The starting design is an 84-residue minibinder, four helices and a C-terminal tail, modelled against a PDZ domain-containing protein from Caenorhabditis. PDZ domains typically hold the C-terminal ends of partner proteins in a groove. Nothing here has been made or tested in a lab; the structures and the effects on binding are all computed.

Target sequence: MSNPASSSASSKCKSAENTDDDRTLAEDDQIDQNSGSMDHRFERVTVTLEKVGGKKFGLGIVSVHQRILVCKVENDSLVSGVLRYGDQIMEINKKEVLNKIDCKKRLMSCLKDKGHVEILLIRPKTPDAVKMIEQEIQLSQQPSSTAQSKQ

Starting design: NYSYRLMSYLRQILRAIRNGASRRTIVRLFRLFDRLARHYGMRNFRRVLRRAVRRRDADAVQRLIDIMNEPAGPKNVDEDDDQQ

Structure prediction before any mutation:
């Protein structure tokens, strides 16, 4: 009944197989969170948009390397003064955002259904960071670099 | 270009999951993707892919492939879909 070999040693071998995969992936996620989020040129900001009748949303977004970046904020719009050019939209109501279509759909449906939406942003803090993001956005909007594969 | 290489890794991950490959094989393919994608940030994408790999969720990997294939270009959030 007490079989140490079938309890701890066997579990350790099995744990190593499954735990290695999970531990390794979890370690990478932790390292990413520590090193990426420690960039002082960017800050994490949570904002809330509230529905205001008669106002346009006024938001333009672009996807650069599967990151959703704000590329347009119209004057006198719902997002004016809340979102800024170069903001990265990370989460909507605490769920990750991966593409423009999903981002638009969730923003619109949350405002329609609840009248408000919470957004987690990574916001550039320095002029250098804003310029870097601007350059990324400009490159993403140029068809020549992507459309040249057929030459 | 890096988009082609990232997509190649994603398709290999999808195939490996569908074919019942070992966890070690699938994680190694994920690491190849992750090393390349890390240079471009892609934190959310990489996190969601890691979750799909842990769960051997082929449908989630397929959805990520579809996301990477979405057309480039800006999108206005509120204007063209619900105009009455």
């Amino acid at each position: 009944m007490s079989n140490p070999a079938s309890s701890s040693a066997s579990s350790k071998c099995k744990s190593a197989e499954n735990t290695d995969d999970d531990r390794t992936l979890a370690e990478d996620d932790q390292i990413d969170q520590n090193s990426g989020s420690m960039d002082h040129r960017f800050e994490r900001v949570t904002v809330t948009l509230e529905k205001v009748g008669g106002k346009k949303f006024g938001l333009g977004i672009v996807s650069v390397h599967q990151r959703i970046l704000v590329c347009k904020v119209e004057n006198d719009s719902l997002v004016s003064g809340v979102l800024r050019y170069g903001d990265q939209i990370m989460e909507i109501n605490k769920k990750e955002v991966l593409n423009k279509i999903d981002c638009k759909k969730r923003l619109m449906s949350c405002l329609k259904d609840k009248g408000h939406v919470e957004i987690l942003l990574i916001r550039p803090k320095t002029p250098d960071a804003v310029k870097m993001i601007e350059q990324e956005i400009q490159l993403s909007q140029q068809p020549s670099s992507t459309a040249q594969s057929k030459q | 270009n890096y988009s082609y290489r990232l997509m190649s890794y994603l398709r290999q991950i999808l195939r490996a999951i569908r074919n019942g490959a070992s966890r070690r094989t699938i994680v190694r393919l994920f690491r190849l993707f992750d090393r390349l994608a890390r240079h471009y940030g892609m934190r959310n994408f990489r996190r969601v892919l890691r979750r799909a790999v842990r769960r051997r969720d082929a449908d989630a990997v397929q959805r990520l492939i579809d996301i990477m294939n979405e057309p480039a270009g800006p999108k206005n959030v509120d204007e063209d879909d619900d105009q009455q």

In the model, binder helices 2 and 3 bring arginines to acidic target residues: R31 to D28, R38 and R46 to D32, R47 and R50 to D29, R51 to E96. Among them, binder V27 and F30 pack on target L25. Binder Y2, Y40 and M42 pack on target H65. In the tail, binder K75 and V77 form backbone-to-backbone hydrogen bonds with target I61 and L59.

Each step tries substitutions on the current lead, and a variant becomes the lead only if it is predicted to bind better.

## Step 1: Y40L + N76H

Binder Y40 (helix 2) packs on target H65. N76, in the tail, only grazes target L59, G60 and K104. Probably, Y40L + N76H leaves the binder binding the target much less tightly. The variant has no reliable placement, so its new contacts can't be read. Losing the aromatic ring beside H65 may contribute, but the two substitutions are not separated.

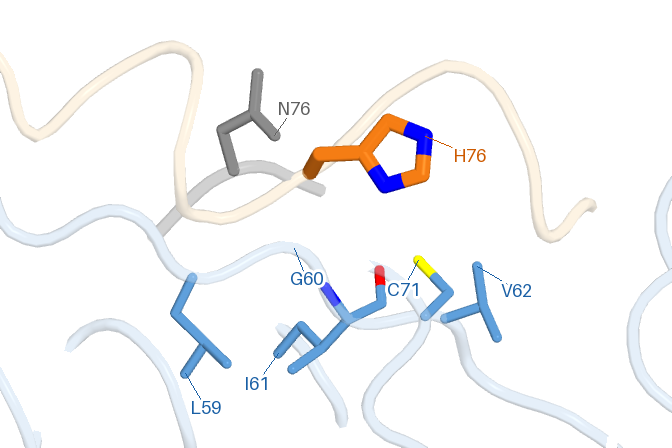
N76H on the binder, with the old side chain in gray, the new one in orange and target residues L59, G60, I61, V62 and C71 in blue. Only one of the repeated predictions is pictured each time, with dashes for its possible hydrogen bonds; the discussion ignores those that don't recur across predictions.

## Step 2: R24K + E79A

Binder R24 (helix 2) grazes target D21, and E79, in the tail, has no lasting contact. What R24K + E79A is predicted to do to binding, relative to the current lead, is essentially nothing, and the lead stays. K24 still grazes D21, A79 now grazes K104, and binder I67 loses its packing on N99. Lysine keeps the positive charge near D21, which may be why the swap is tolerated.

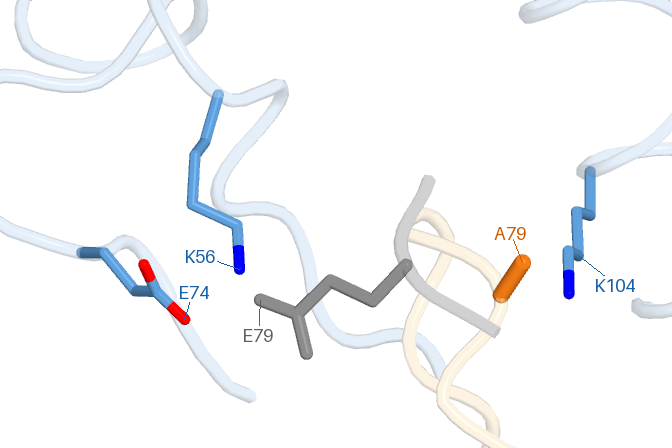
E79A on the binder, near target residues K56, E74 and K104.

## Step 3: R38K + F45Q + I67V + P71M

Binder R38 (helix 2) has a salt bridge with target D32, F45 (helix 3) packs on Q66, and I67 (helix 4) packs on L98 and N99. P71, in the tail, makes a backbone hydrogen bond to K100. With all four assessed together, the binder is predicted to underperform the current lead by a wide margin. No trustworthy pose emerges. F45Q gives up a large aromatic side chain, a possible cost, but any of the four could be responsible.

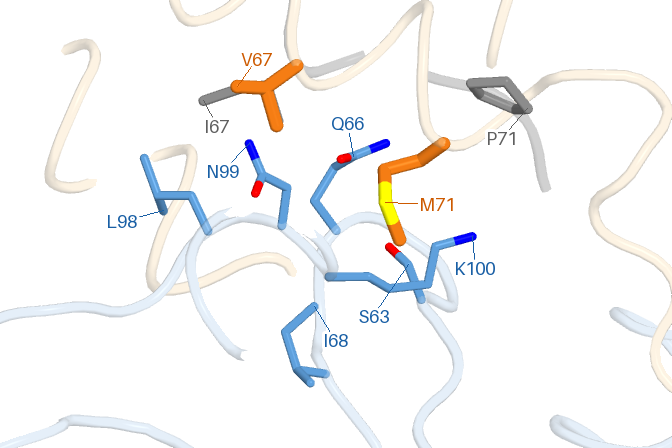
I67V and P71M, laid onto the earlier design's pose, near target residues S63, Q66, L98, N99 and K100.

## Step 4: M42N + N44R + E70D + V77I

Binder M42 packs on target H65. The N44 side chain (helix 3) hydrogen-bonds to the backbone of M90 and V97 and packs on E96. E70 hydrogen-bonds to N99, and V77 packs on F57, L59, I61, K104 and M108. The modelled interface after these substitutions is plausibly far less stable. The new contacts are unresolved. Arginine is much bulkier than asparagine, so N44R may disturb a compact contact, though the step doesn't isolate it.

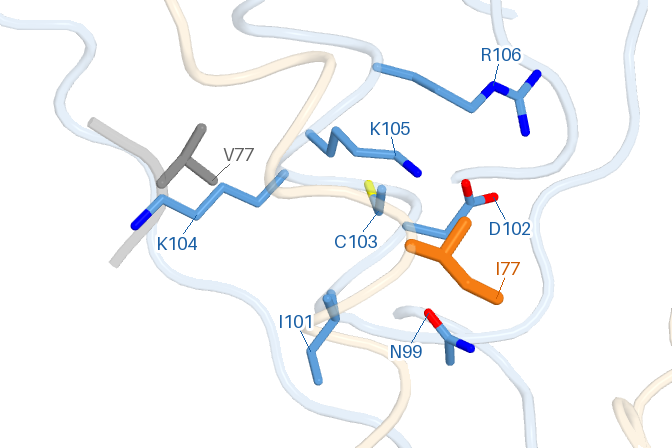
V77I, laid onto the earlier design's pose, near target residues I101, K104 and K105.

## Step 5: Y40S + R43N + V53L + M68Q

Binder Y40 packs on target H65 and M68 (helix 4) on Q66. In helix 3, R43 grazes D32, G36, S37 and M90, and V53 grazes L25. Probably, this combination leaves the binder binding the target much less tightly. S40 only grazes H65 and N43 touches nothing lasting, while L53 packs on L25 and Q68 hydrogen-bonds to Q66. The binder also shifts, and R50 loses its salt bridge with D29. Serine is too small to replace tyrosine's ring, which may be part of the loss.

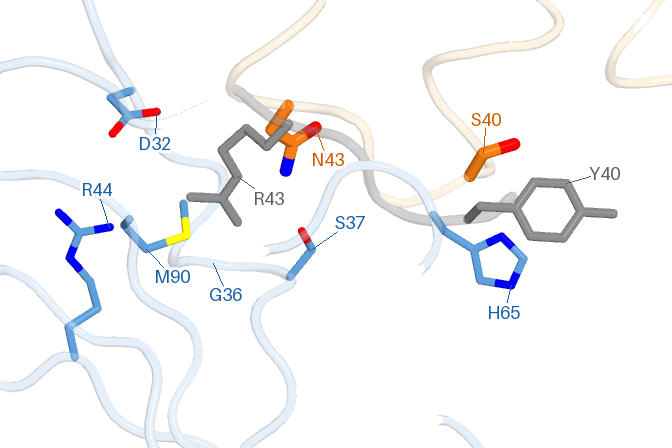
Y40S and R43N on the binder, near target residues D32, G36, S37, H65 and M90.

## Step 6: N44E + V48L + P74A + E79D

Binder N44 holds the backbone of target M90 and V97 and packs on E96. V48 (helix 3) packs on E96 and L98, P74 grazes I61, C71 and Q141, and E79 has no lasting contact. What the variant is predicted to do to binding, relative to the current lead, is reduce it sharply. Its placement is too uncertain to read contacts. N44E would put a negative charge near acidic E96, a likely but unisolated problem.

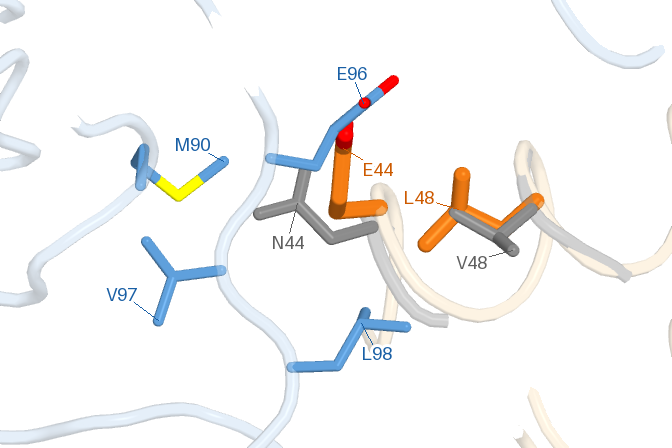
N44E and V48L, laid onto the earlier design's pose, near target residues M90, E96, V97 and L98.

## Step 7: S3I + N44E + E70D + K75F

Binder S3 (helix 1) has no lasting contact. N44 holds the M90 and V97 backbone, and E70 hydrogen-bonds to target N99. K75 pairs with the I61 backbone and packs on K100, I101 and K104, its charge close to K104's. With these assessed together, the binder is predicted to fall far short of the current lead. Again the pose is unreliable. N44E may repel E96, but the effect of K75F can't be told apart.

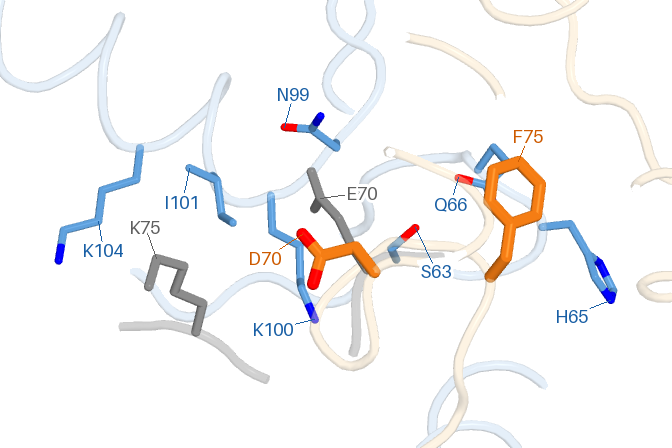
E70D and K75F, laid onto the earlier design's pose, near target residues N99, K100, I101 and K104.

## Step 8: R5I + V77L

Binder R5 (helix 1) has no lasting contact. V77 packs on target F57, L59, I61, K104 and M108 and shares backbone hydrogen bonds with L59. The modelled interface after R5I + V77L is plausibly more stable, and this variant becomes the current lead. L77 keeps the backbone pairing and most of the packing, exchanging M108 for L107. Leucine's larger greasy side chain probably suits this patch; I5 still touches nothing.

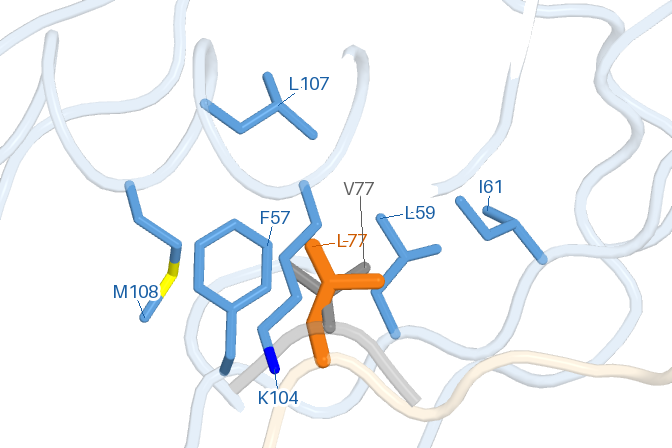
V77L on the binder, near target residues F57, L59, I61, K104, L107 and M108.

## Step 9: Y4V + R43F + E70W + L77I

In the lead, binder Y4 has no lasting contact, the R43 side chain hydrogen-bonds to the backbone of target D32, E70 packs on N99, and L77 fills the F57–L107 patch. Probably, these four leave the binder binding the target less tightly. I77 keeps only I61 and K104 and loses its backbone pairing with L59. W70 has no lasting contact, and F43 just grazes M90. Phenylalanine cannot replace arginine's side-chain hydrogen bond, one plausible cost among several.

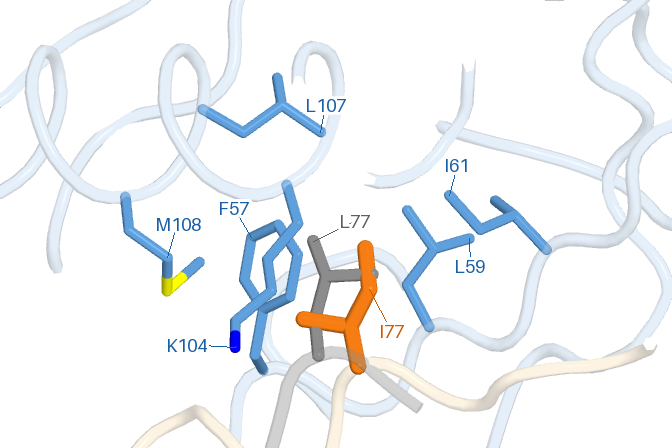
L77I on the binder, near target residues F57, L59, I61, K104, L107 and M108.

## Step 10: R23E + V53F + P71G + L77Y

Binder R23 (helix 2) has a salt bridge with target D22, V53 grazes L25, P71 makes a backbone hydrogen bond to K100, and L77 packs on F57, L59, I61, K104 and L107. What this variant is predicted to do to binding, relative to the current lead, is reduce it greatly. The binder shifts: Y77 merely grazes I61 and K100, E23 and G71 hold nothing lasting, and only F53 gains, packing on L25. R23E puts a negative charge near acidic D22, which probably doesn't help.

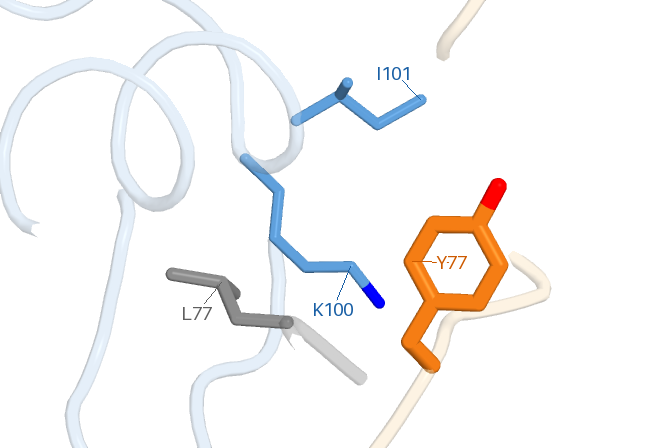
L77Y, with the old binder laid onto the new pose, near target residues K100 and I101.

## Step 11: E70D + P74V

Binder E70 packs on target N99, and P74 grazes I61, V62, C71 and Q141. With both assessed together, the binder is predicted to underperform the current lead. D70 loses N99, while V74 packs on I101. The tail shifts: A72 gains a backbone pairing with I101, but P71 and G73 lose theirs to K100, and K75 loses its own with I61. Aspartate is shorter than glutamate and may not reach N99.

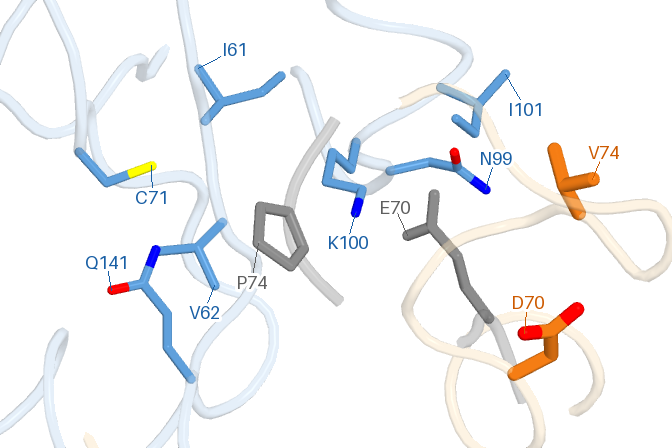
E70D and P74V on the binder, near target residues I61, N99, K100, I101 and Q141.

## Step 12: R31W + R43E + R54L + P71R

Binder R31 (helix 2) has a salt bridge with target D28, R43 hydrogen-bonds to the D32 backbone, R54 (helix 3) grazes D29, and P71 makes its backbone bond to K100. The modelled interface after these substitutions is plausibly less stable. W31 packs on target R23 and D28, E43 forms a salt bridge with target R44, and L54 packs on L25. R71 only grazes Q66, and K75 loses its pairing with I61. Tryptophan lacks the charge that matched D28, perhaps one factor.

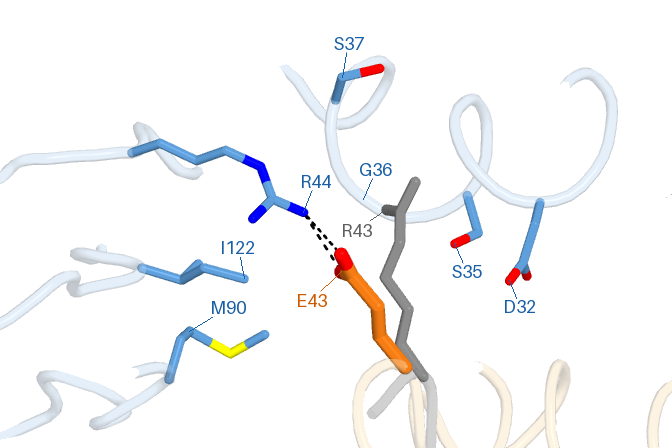
R43E on the binder, near target residues D32, G36, R44 and M90.

## Step 13: Y2G + R31N

Binder Y2 (helix 1) hydrogen-bonds to and packs on target H65, and R31 has its salt bridge with D28. Probably, Y2G + R31N leaves the binder binding the target about as tightly, so the lead is unchanged. G2 touches nothing lasting, N31 only grazes D21, T24 and L25, and binder R50 loses salt bridges with D29 and D32. The contacts do not explain why such losses cost so little.

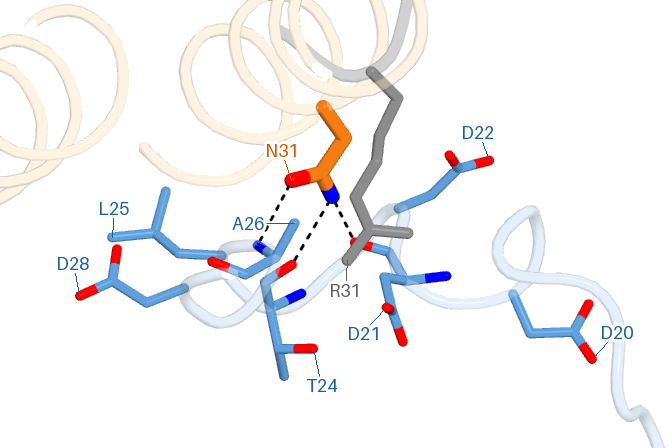
R31N on the binder, near target residues D21, T24, L25 and D28.

## Step 14: V27R + F45I + E70D + L77V

Binder V27 (helix 2) packs on target D21 and L25, F45 on Q66, E70 on N99, and L77 on the F57–L107 patch. What this variant is predicted to do to binding, relative to the current lead, is weaken it severely. The pose is not dependable enough to read. V27R exchanges a greasy side chain for a charged one beside L25, a possible cost that can't be separated from the others.

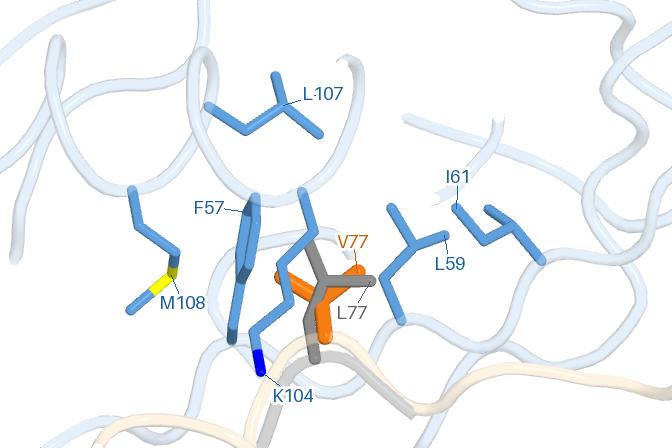
L77V on the binder, near target residues F57, L59, I61, K104, L107 and M108.

## Step 15: Y2N + L77V

Binder Y2 contacts target H65, and L77 packs on F57, L59, I61, K104 and L107. With both assessed together, the binder is predicted to underperform the current lead. N2 touches nothing lasting. V77 keeps its backbone pairing with L59 and most of its packing, trading L107 for M108. Valine is smaller than leucine and probably fills the patch less well, though Y2N may contribute.

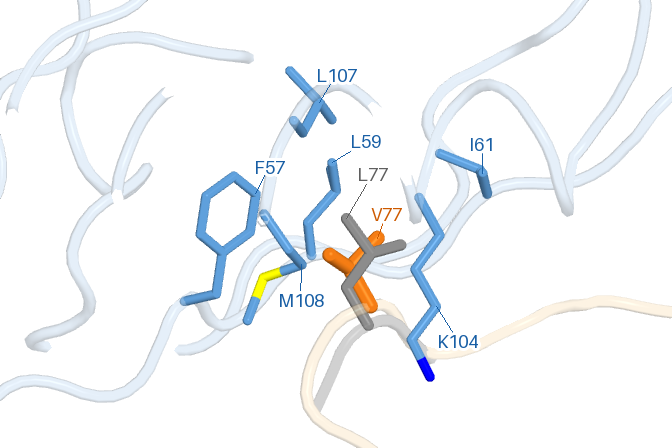
L77V on the binder, alongside Y2N, near target residues F57, L59, I61, K104, L107 and M108.

## Step 16: V48A + D59A + K75Y + D80P

Binder V48 packs on target E96 and L98, D59 (helix 4) has no lasting contact, and D80 grazes K104. K75 pairs with the I61 backbone and packs on K100, I101 and K104. The modelled interface after these substitutions is plausibly more stable, and this variant becomes the current lead. Y75 keeps every K75 contact and adds packing on I61. A48 keeps only L98, P80 still grazes K104, and binder R47 gains a salt bridge with D29. K75Y removes a positive charge beside target lysines and adds an aromatic ring, a likely but unisolated benefit.

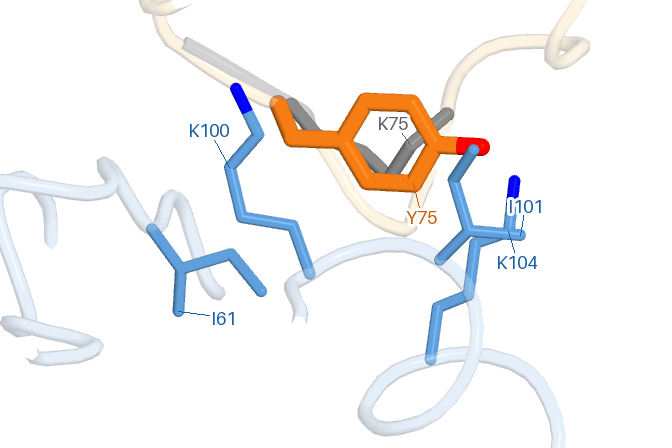
K75Y on the binder, near target residues I61, K100, I101 and K104.

## Step 17: P74E + L77V

Binder P74 packs on target Q141, and L77 packs on F57, L59, I61 and K104. Probably, P74E + L77V leaves the binder binding the target less tightly. E74 packs on C71 instead, while V77 keeps all of L77's listed contacts. The contact changes are small, so the smaller valine is only a tentative explanation.

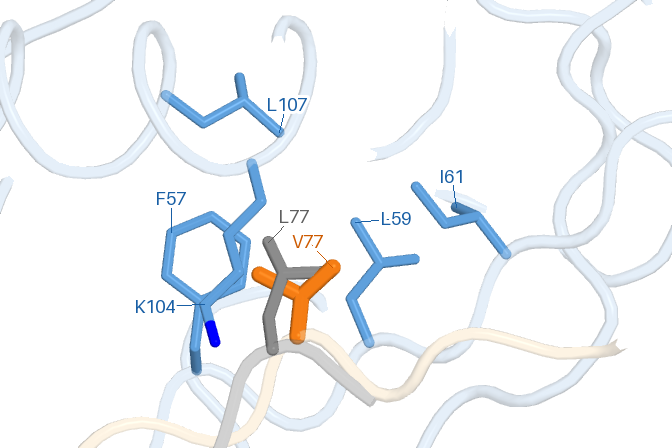
L77V on the binder, alongside P74E, near target residues F57, L59, I61, K104 and L107.

## Step 18: F45R + I67Y

Binder F45 packs on target Q66, and I67 packs on L98 and N99. What this variant is predicted to do to binding, relative to the current lead, is reduce it by a large amount. Yet R45 gains a salt bridge with E96 and hydrogen bonds to Q66 and E96, and Y67 keeps I67's contacts. Elsewhere, F30 moves from L25 to T24, and R31 from D28 to D21. The contacts alone don't account for so large a drop.

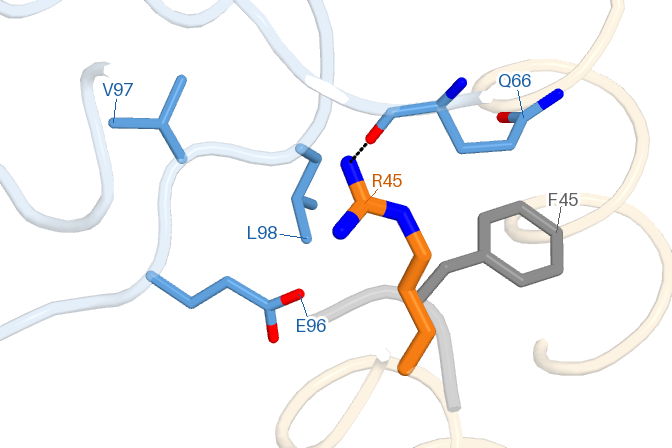
F45R on the binder, near target residues Q66, E96, V97 and L98.

## Step 19: R51E + E70D + Y75F + L77V

Binder R51 (helix 3) has a salt bridge with target E96, and E70 hydrogen-bonds to N99. Y75 pairs with I61 and packs on K100, I101 and K104, and L77 fills its patch. With all four assessed together, the binder is predicted to perform far below the current lead. E51 has no lasting contact, D70 only grazes N99, and R47 loses D29. F75 keeps Y75's contacts, and V77 adds M108. R51E sets a negative charge against acidic E96, a probable contributor.

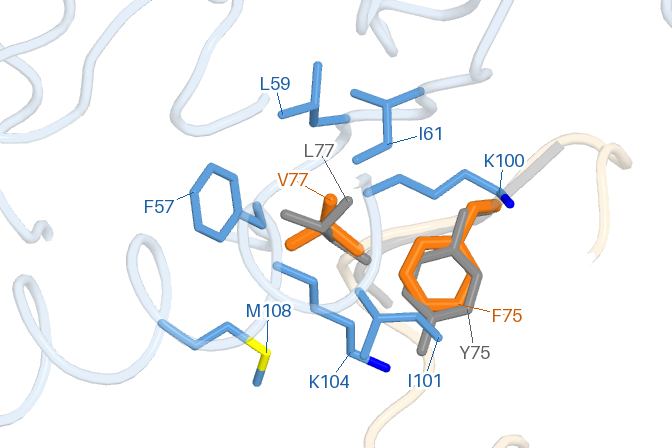
Y75F and L77V on the binder, near target residues F57, L59, I61, K100, I101, K104 and M108.

## The best design

The overall best is the lead from step 16, which carries R5I, V48A, D59A, K75Y, V77L and D80P. It is predicted to bind much better than the starting design.

Final design: NYSYILMSYLRQILRAIRNGASRRTIVRLFRLFDRLARHYGMRNFRRALRRAVRRRDAAAVQRLIDIMNEPAGPYNLDEPDDQQ

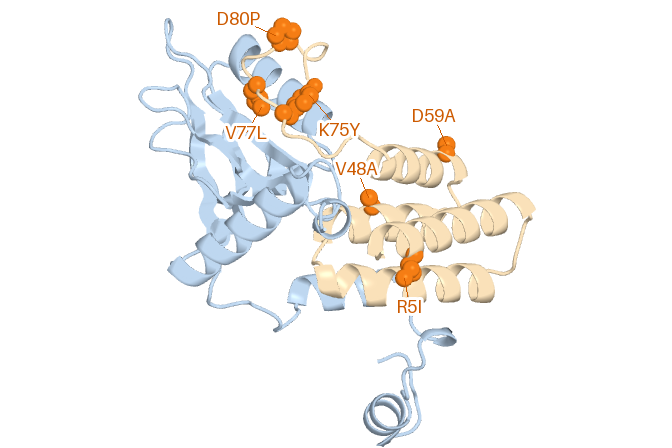
The whole final complex, with the target in pale blue, the binder in pale orange and the side chains that differ from the start as orange spheres.

## What this target wants from a binder

The predictions favor a greasy tail residue at binder position 77, with leucine ahead of valine, isoleucine and tyrosine, although each was tried in company. At 75, tyrosine appears in the best design. Phenylalanine appears only in losing combinations, so the value of the hydroxyl is unsettled.

At 70, glutamate looks worth keeping for target N99: every variant with aspartate or tryptophan there is predicted to be worse. P71 and P74 also lose in every combination tried.

On the helices, the target's acidic D28, D29, D32 and E96 call for arginines, especially at 38, 46, 47, 50 and 51. Avoid negative charge facing them, as in R51E and N44E. Position 31 seems more forgiving, since R31N passes without predicted cost alongside Y2G. Greasy V27 and F30 suit L25, N44 suits the backbone of M90 and V97, and aromatic side chains at 40 and 45 suit H65 and Q66. The Y2 contact with H65 may be dispensable.

Most of these substitutions were made together, so these are leanings to test one at a time.